# A two-helix minibinder against a nuclear transport factor 2 family protein

The binder covered a loop-rich surface of a nuclear transport factor 2 family protein from an Actinomycetes bacterium. This surface included part of a helix, a few strand positions and a proline-rich tail. All structures and binding effects described here were computed, and none were measured.

Target: MERARHPKIRAQLPRLREIPRESSELLNANDFTELQQLLSRYCHIVDTTAWDELDHIFTDDASVTVAGVYPTATGLAALRELYARMNHPIAHTSSSVIVVEDGDARARLASKWVTVRVDGSTGTGVYEDVVERTPVGWRIRERVAKPAVPARPVPA

Starting binder: MEEIAKIREEVFDAQFAVMNYLQDLIYSGKLSLEERAELMEIRAKLNAEFTEIAEELRDLYEEEKAKQ

Co-folded model of the target and the binder:
Amino acid sequence: MERARHPKIRAQLPRLREIPRESSELLNANDFTELQQLLSRYCHIVDTTAWDELDHIFTDDASVTVAGVYPTATGLAALRELYARMNHPIAHTSSSVIVVEDGDARARLASKWVTVRVDGSTGTGVYEDVVERTPVGWRIRERVAKPAVPARPVPA
Amino acid sequence: MEEIAKIREEVFDAQFAVMNYLQDLIYSGKLSLEERAELMEIRAKLNAEFTEIAEELRDLYEEEKAKQ
Repeated sequence: MERARHPKIRAQLPRLREIPRESSELLNANDFTELQQLLSRYCHIVDTTAWDELDHIFTDDASVTVAGVYPTATGLAALRELYARMNHPIAHTSSSVIVVEDGDARARLASKWVTVRVDGSTGTGVYEDVVERTPVGWRIRERVAKPAVPARPVPA
Repeated sequence: MEEIAKIREEVFDAQFAVMNYLQDLIYSGKLSLEERAELMEIRAKLNAEFTEIAEELRDLYEEEKAKQ
């Protein structure tokens, strides 16, 4: 018995920048843990529409771009407006985090996200982030969300 | 000045209204994967056009503001 063919997502996901092949020497294990918490906190804040808590995850001058979907917003006031205006799924989760060190107080992150909507449909893609260590912890300085586009069948 | 600022706000509102409608359609659960991919491409083109218009209006607003 043959199963129905499933379309694949490929080549439409954003390519990662060069990933270091050597061990991390600028960030410690606690930093890596804190970055995981930062990404998790983002998902909780968005899913609960806690826009007054965006400064818990973003720097004051942070920017967010949802590539091909919404205009770039820069600064906390613009970010609150962006998030308040977007149509949101009911839930986000992110995982598959790669950290590319950029000094002892900055890193570039790539992670994957999956979303679920009320009707059960899903979305997925990549977050490409610049994160910075601040006196109050790690914060996102720049986020680009890149939705995955399903691959189309190759014409016959 | 007031007219340009009003037009900027209206274009911004229209951009979000269109994009949010497309998000609802794309993720409605009623589309094939192929239809979803086609609409996502159209969505990207529309976002680029709105963004271009918004940038032109911002430039016009700043030019007029500098004369004040």

Each round altered the working design, the best binder so far, and was compared with it. Changed residues always belong to the binder.

## 1. Asp24Pro and Arg43Asn

Asp24 in helix 1 hydrogen-bonded to target Asn87, while Arg43 in helix 2 lay against target Val69. The variant was predicted to bind more weakly and was dropped. It had no reliable placement. Proline may have disturbed the helix, or the shorter asparagine may have missed Val69.

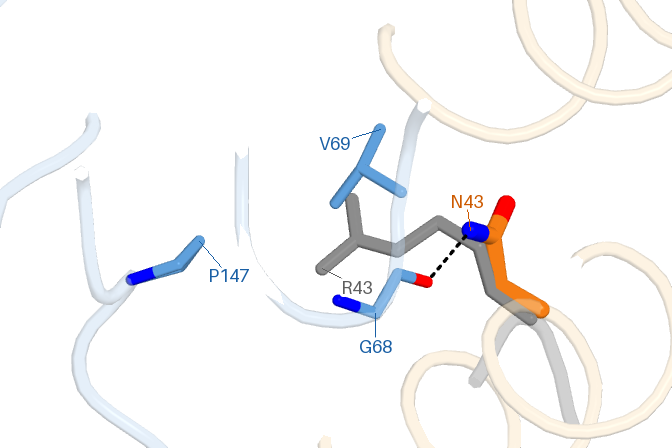
Arg43Asn near target Gly68, Val69 and Pro147, with the old side chain gray, the new one orange and target residues blue. Here and below, any dashes link polar atoms that lie close in one sampled model; some don't hold up in repeat predictions, and the text doesn't count them.

## 2. Phe16Tyr and Tyr27Gly

In helix 1, Phe16 nestled among target Tyr70, Pro71, Leu82 and Arg85. Tyr27 rested on target Arg117 and made a backbone hydrogen bond to target Ser121. Predicted binding was weaker, so neither change stayed. With the docking uncertain, either a poorly accommodated hydroxyl at 16 or the missing ring at 27 could have been responsible.

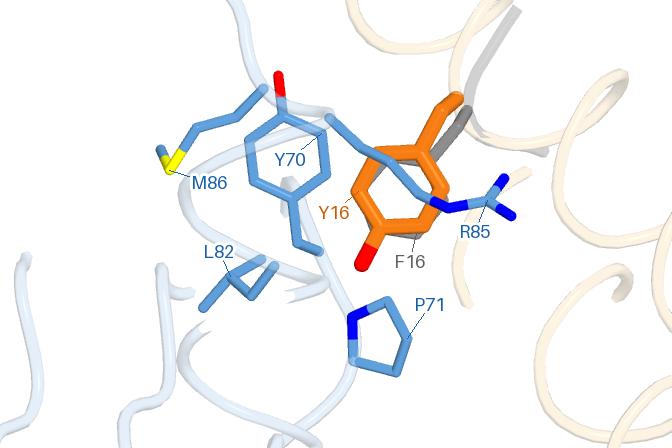
Phe16Tyr among target Tyr70, Pro71, Leu82, Arg85 and Met86.

## 3. Met19Trp, Ala37Asp and Ala44Thr

Met19 in helix 1 contacted target Val69 and Tyr70. In helix 2, Ala37 grazed the target's tail and Ala44 brushed its Gly68. The set was predicted to impair binding severely and was discarded. No dependable complex emerged, perhaps because three larger side chains crowded the interface.

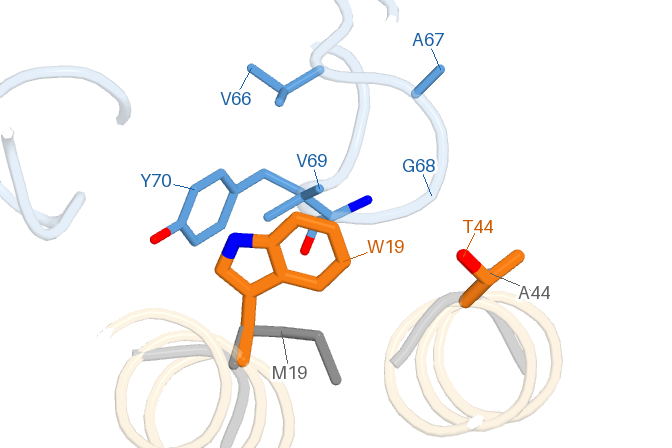
Met19Trp and Ala44Thr beside target Val66 through Tyr70, with the variant laid onto the earlier pose.

## 4. Asp13His and Gln23Asn

Asp13 formed a salt bridge with target Arg85, and Gln23, further along helix 1, touched target Val69. The pair was predicted to bind more weakly and was set aside. Its position was unresolved, but histidine lacks the negative charge that paired with arginine, and asparagine has less reach than glutamine.

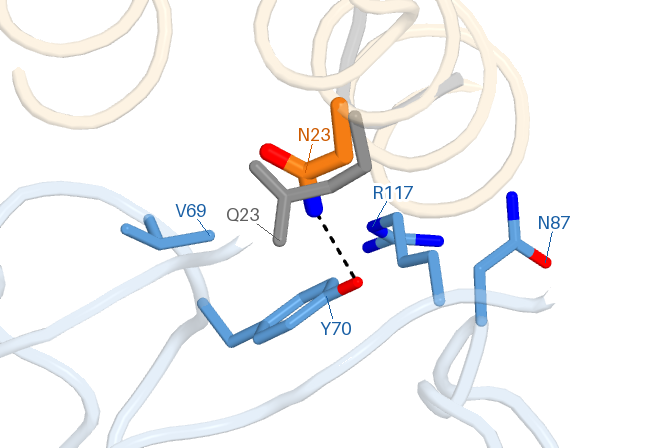
Gln23Asn near target Val69, Tyr70, Asn87 and Arg117.

## 5. Ala5Lys, Phe12Ala and Gln15Arg

Along helix 1, Ala5 had no regular partner, Phe12 leaned on target Glu81 and Arg85, and Gln15 met target Pro71. Predicted binding was much weaker, and the working design stood. The variant could not be placed with certainty. Lost nonpolar surface or added positive charge may have contributed.

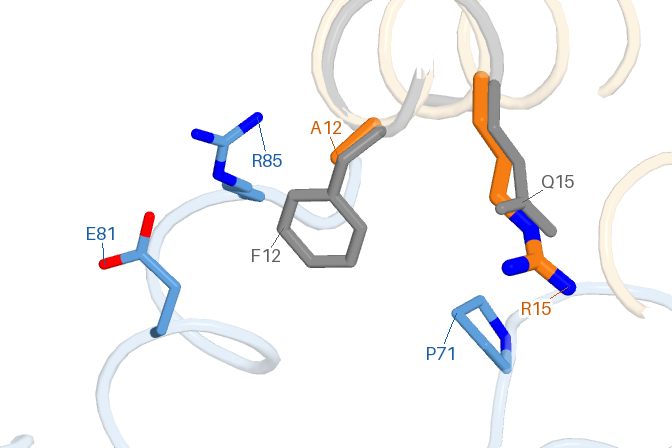
Gln15Arg and Phe12Ala near target Pro71, Glu81 and Arg85, with the variant overlaid on the earlier pose.

## 6. Met19Ala

Met19 sat against target Val69 and Tyr70. Replacing it was predicted to improve binding, and Ala19 entered the working design.

Alanine kept both contacts. Binder Phe12 gained target Pro71 and binder Gln23 gained target Asn87, while binder Asn47 lost target Tyr70. The smaller side chain probably let helix 1 settle more comfortably against the loop.

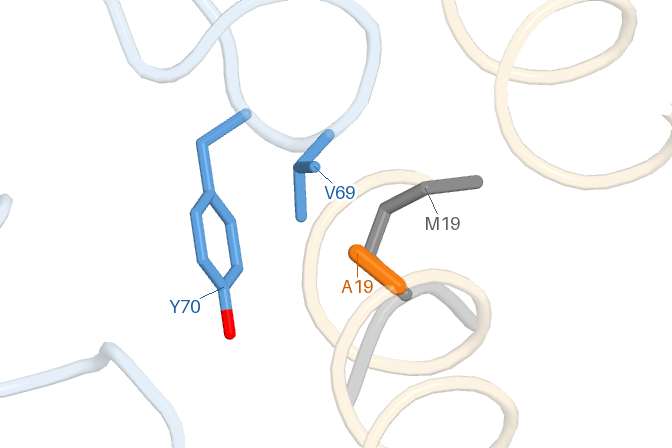
Met19Ala against target Val69 and Tyr70.

## 7. Leu33Pro

Leu33, at the start of helix 2, touched target Ile9 and Pro150. The proline variant was predicted to bind more weakly, so leucine remained. Pro33 only skimmed Pro150. The contacts could not distinguish the cost of lost packing from that of a more constrained backbone.

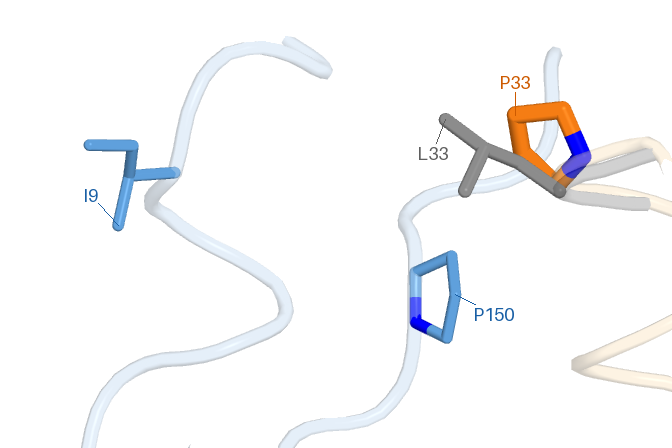
Leu33Pro near target Ile9 and Pro150.

## 8. Gln15Arg and Glu41Trp

Gln15 rested on target Pro71, and Glu41 in helix 2 formed a salt bridge with target Arg152. Together the changes were predicted to impair binding and were not kept.

Arg15 still met Pro71, but Trp41 found no lasting partner. Binder Glu38 paired with Arg152, while binder Gln23 lost target Val69 and Asn87. The reduced packing may explain the result, though neither change was isolated.

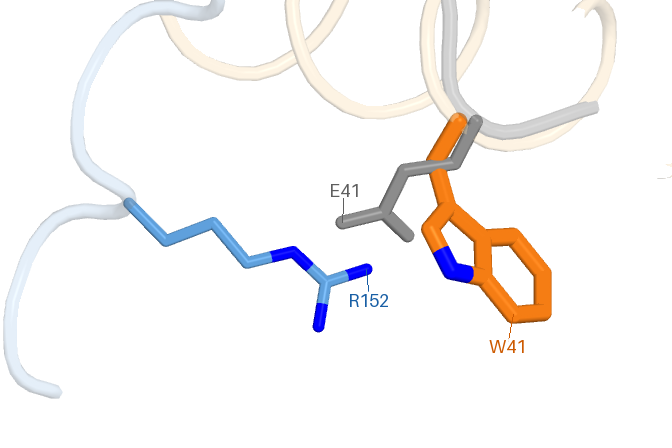
Glu41Trp near target Arg152.

## 9. Gln23Trp and Asn47Trp

Gln23 touched target Val69 and Asn87, while Asn47 in helix 2 touched target Gly68 and Val69. Predicted binding became far weaker, and both changes were abandoned. No trustworthy arrangement appeared. Two bulky rings may have been too much around the same loop.

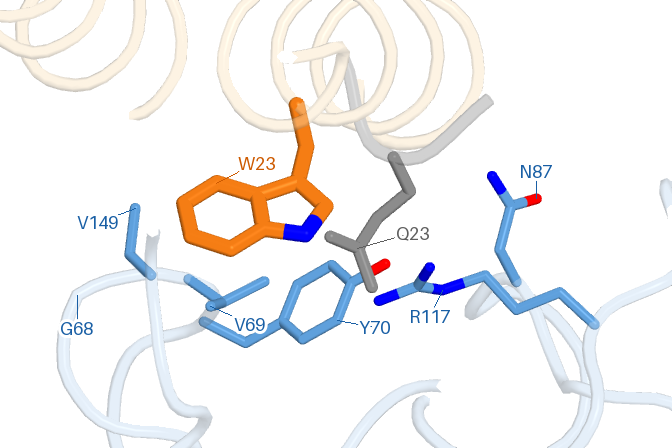
Gln23Trp near target Gly68, Val69, Tyr70, Asn87, Arg117 and Val149.

## 10. Leu33His, Glu41Trp and Lys45Glu

In helix 2, Leu33 contacted target Ile9 and Pro150, Glu41 paired with target Arg152, and Lys45 had no stable contact. This combination was predicted to bind more tightly, and all three changes were carried forward.

Trp41 now lay against target Val149 and Arg152 and hydrogen-bonded to the backbone of Pro150. Binder Glu45 and Glu38 formed salt bridges with Arg152, and binder Ala37 and Glu38 reached target Pro153. His33 made no consistent contact, so packing there appeared dispensable in this setting. Compared with round 8, the acid at 45 may have helped hold the tail beside the tryptophan.

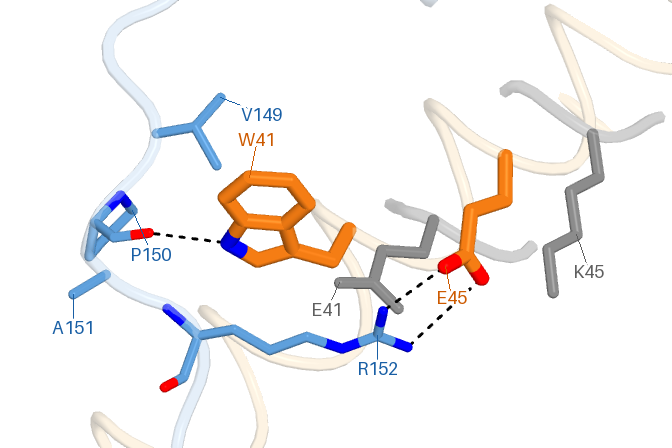
Glu41Trp and Lys45Glu beside target Val149, Pro150, Ala151 and Arg152.

## 11. Gln23Trp, Glu34Met and Glu55Asn

Gln23 contacted target Val69 and Asn87. In helix 2, Glu34 touched target Pro153 and Glu55 had no steady partner. Predicted binding was weaker, leaving the working design unchanged.

Trp23 met target Asn87, His88 and Pro89 but left Val69. Met34 retained Pro153, and Asn55 remained free. Binder Phe12 lost target Arg85, and binder Arg36 lost its hydrogen bond to the target's Thr122 backbone, suggesting that the binder had shifted.

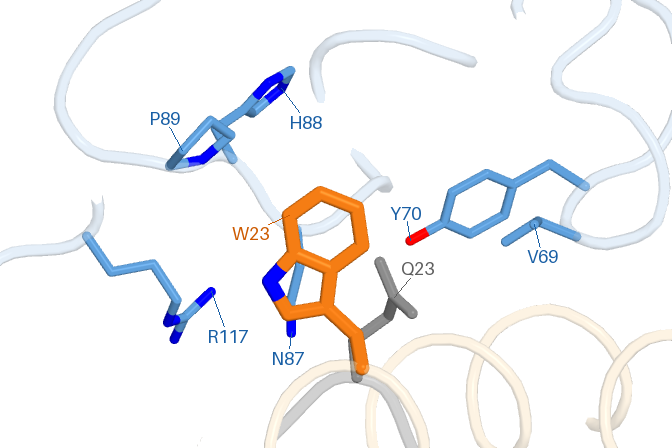
Gln23Trp near target Val69, Tyr70, Asn87, His88, Pro89 and Arg117.

## 12. Phe12Leu and Thr51Asp

Phe12 lay against target Pro71 and Arg85, whereas Thr51 in helix 2 made no persistent contact. The pair was predicted to improve binding and joined the working design. Leu12 kept only Pro71, which Asp51 just grazed. These contacts did not explain the gain or show which change supplied it.

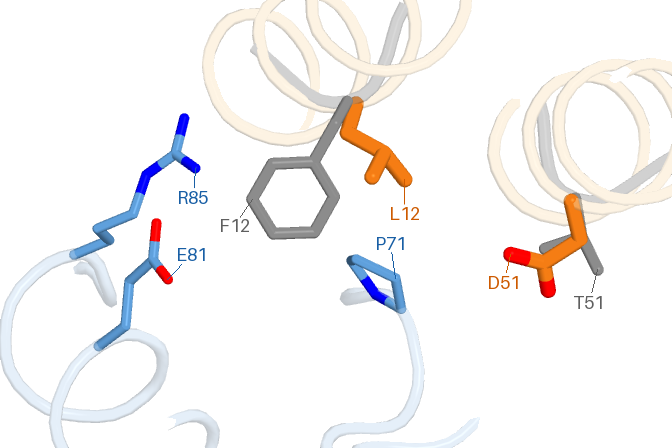
Phe12Leu and Thr51Asp near target Pro71, Glu81 and Arg85.

## 13. Glu34Asp

Glu34 rested against target Pro153. Predicted binding was essentially unchanged, and glutamate was retained. Aspartate kept the same charge and contact, so the extra length seemed unimportant.

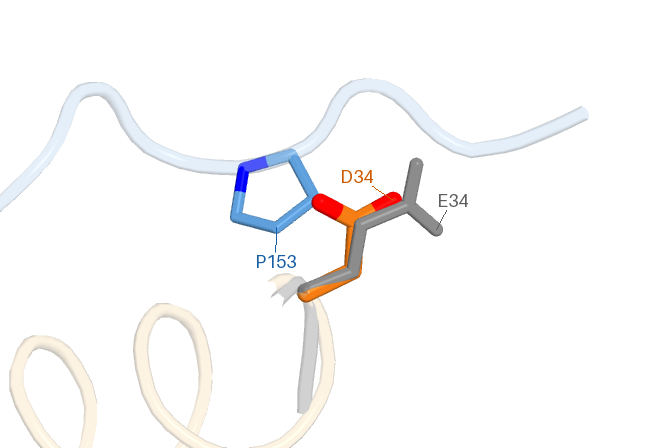
Glu34Asp beside target Pro153.

## 14. Phe16Glu and Glu45Lys

Phe16 occupied the patch formed by target Tyr70, Pro71, Leu82 and Arg85, while Glu45 paired with target Arg152. The variant was predicted to bind far more weakly and was rejected. Its binding position was uncertain. Both changes were plausibly costly, one putting charge into a largely nonpolar patch and the other replacing an attraction with like charges.

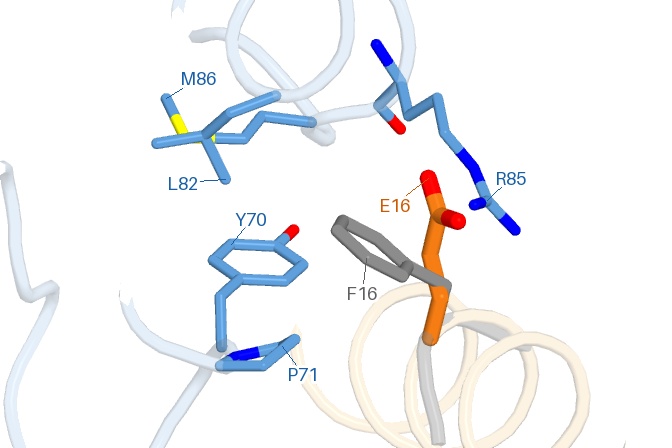
Phe16Glu among target Tyr70, Pro71, Leu82, Arg85 and Met86, with the variant superimposed on the earlier pose.

## 15. Ala19Met, Trp41Glu and Glu45Lys

Ala19 contacted target Val69 and Tyr70, Trp41 engaged target Val149, Pro150 and Arg152, and Glu45 paired with Arg152. Restoring the three starting residues was predicted to impair binding greatly, so none was kept.

Met19 touched the same loop residues and Glu41 bridged to Arg152, but Lys45 had no partner. Binder Asn47 regained target Tyr70, while binder Leu12, Tyr27 and Ala37 lost target Pro71, Thr122 and Pro153, respectively. Both helices apparently fitted less well.

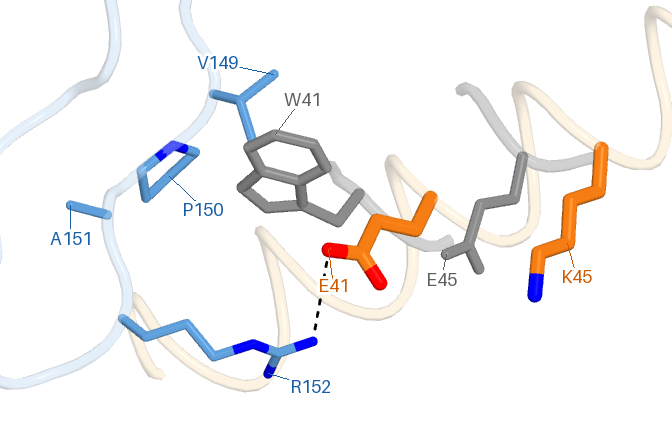
Trp41Glu and Glu45Lys beside target Val149, Pro150, Ala151 and Arg152.

## 16. Arg36Lys, Glu45Lys and Glu56Lys

In helix 2, Arg36 hydrogen-bonded to the target's Thr122 backbone, Glu45 paired with target Arg152, and Glu56 had no regular contact. Predicted binding was weaker, and the changes were dropped.

Lys36 scarcely reached Thr122, the other two lysines found no partner, and binder Tyr27 lost Thr122. The missing polar bonds and added positive charge near an arginine-rich surface were likely causes.

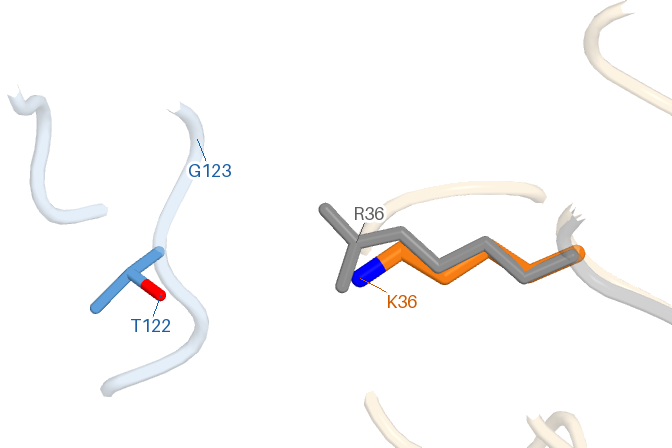
Arg36Lys near target Thr122 and Gly123.

## 17. Ala19Pro

Ala19 sat against target Val69 and Tyr70. Proline was predicted to bind about equally well, so alanine stayed.

Pro19 preserved both contacts. Binder Gln23 traded target Val69 for Arg117, binder Tyr27 gained target Gly123, and binder Asn47 hydrogen-bonded to the Val69 backbone, while binder Leu12 lost target Pro71. Proline's compactness and these new contacts may have offset any helix strain.

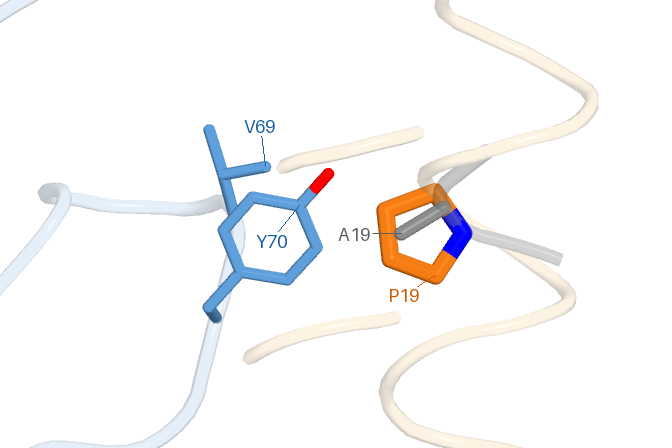
Ala19Pro against target Val69 and Tyr70, with the old binder laid onto the new pose.

## The final design and what the target wants

The best design came from round 12 and carried Phe12Leu, Met19Ala, Leu33His, Glu41Trp, Lys45Glu and Thr51Asp. It was predicted to bind far more tightly than the start, with a confidently modelled interface.

Final binder: MEEIAKIREEVLDAQFAVANYLQDLIYSGKLSHEERAELMWIRAELNAEFDEIAEELRDLYEEEKAKQ

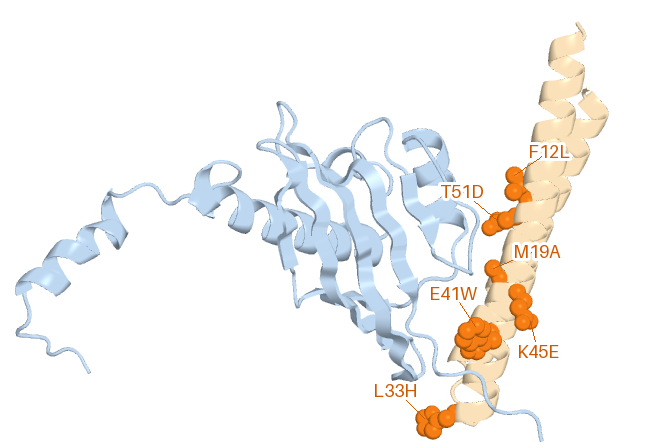
The whole final complex, with the target pale blue, the binder pale orange and side chains that differ from the start as orange spheres.

On helix 1, the predictions favored a compact residue at 19 against target Val69 and Tyr70, the clearest single-change lesson. Beside it, Phe16 filled a largely nonpolar patch and Leu12 covered target Pro71. Binder Asp13 paired with target Arg85, Asn20 hydrogen-bonded to target Tyr70 and the backbone of Arg85 and Asn87, Asp24 bonded to target Asn87, and Tyr27 covered target Arg117 and Thr122. These retained residues were never varied alone.

On helix 2, the predictions favored Trp41 against the target's tail in combination with acids at 38 and 45 around target Arg152. Binder Arg36 reached the target's Thr122 backbone, Met40 covered target Val149, and either acid served at 34.

The predictions argued against proline at 33 and, from combined changes only, against tryptophan at 19, 23 or 47, polar replacements for Phe16, and a return to lysine at 45. Binder Glu9 remained close to the like charge of target Glu81, a possible repulsion that was left untested.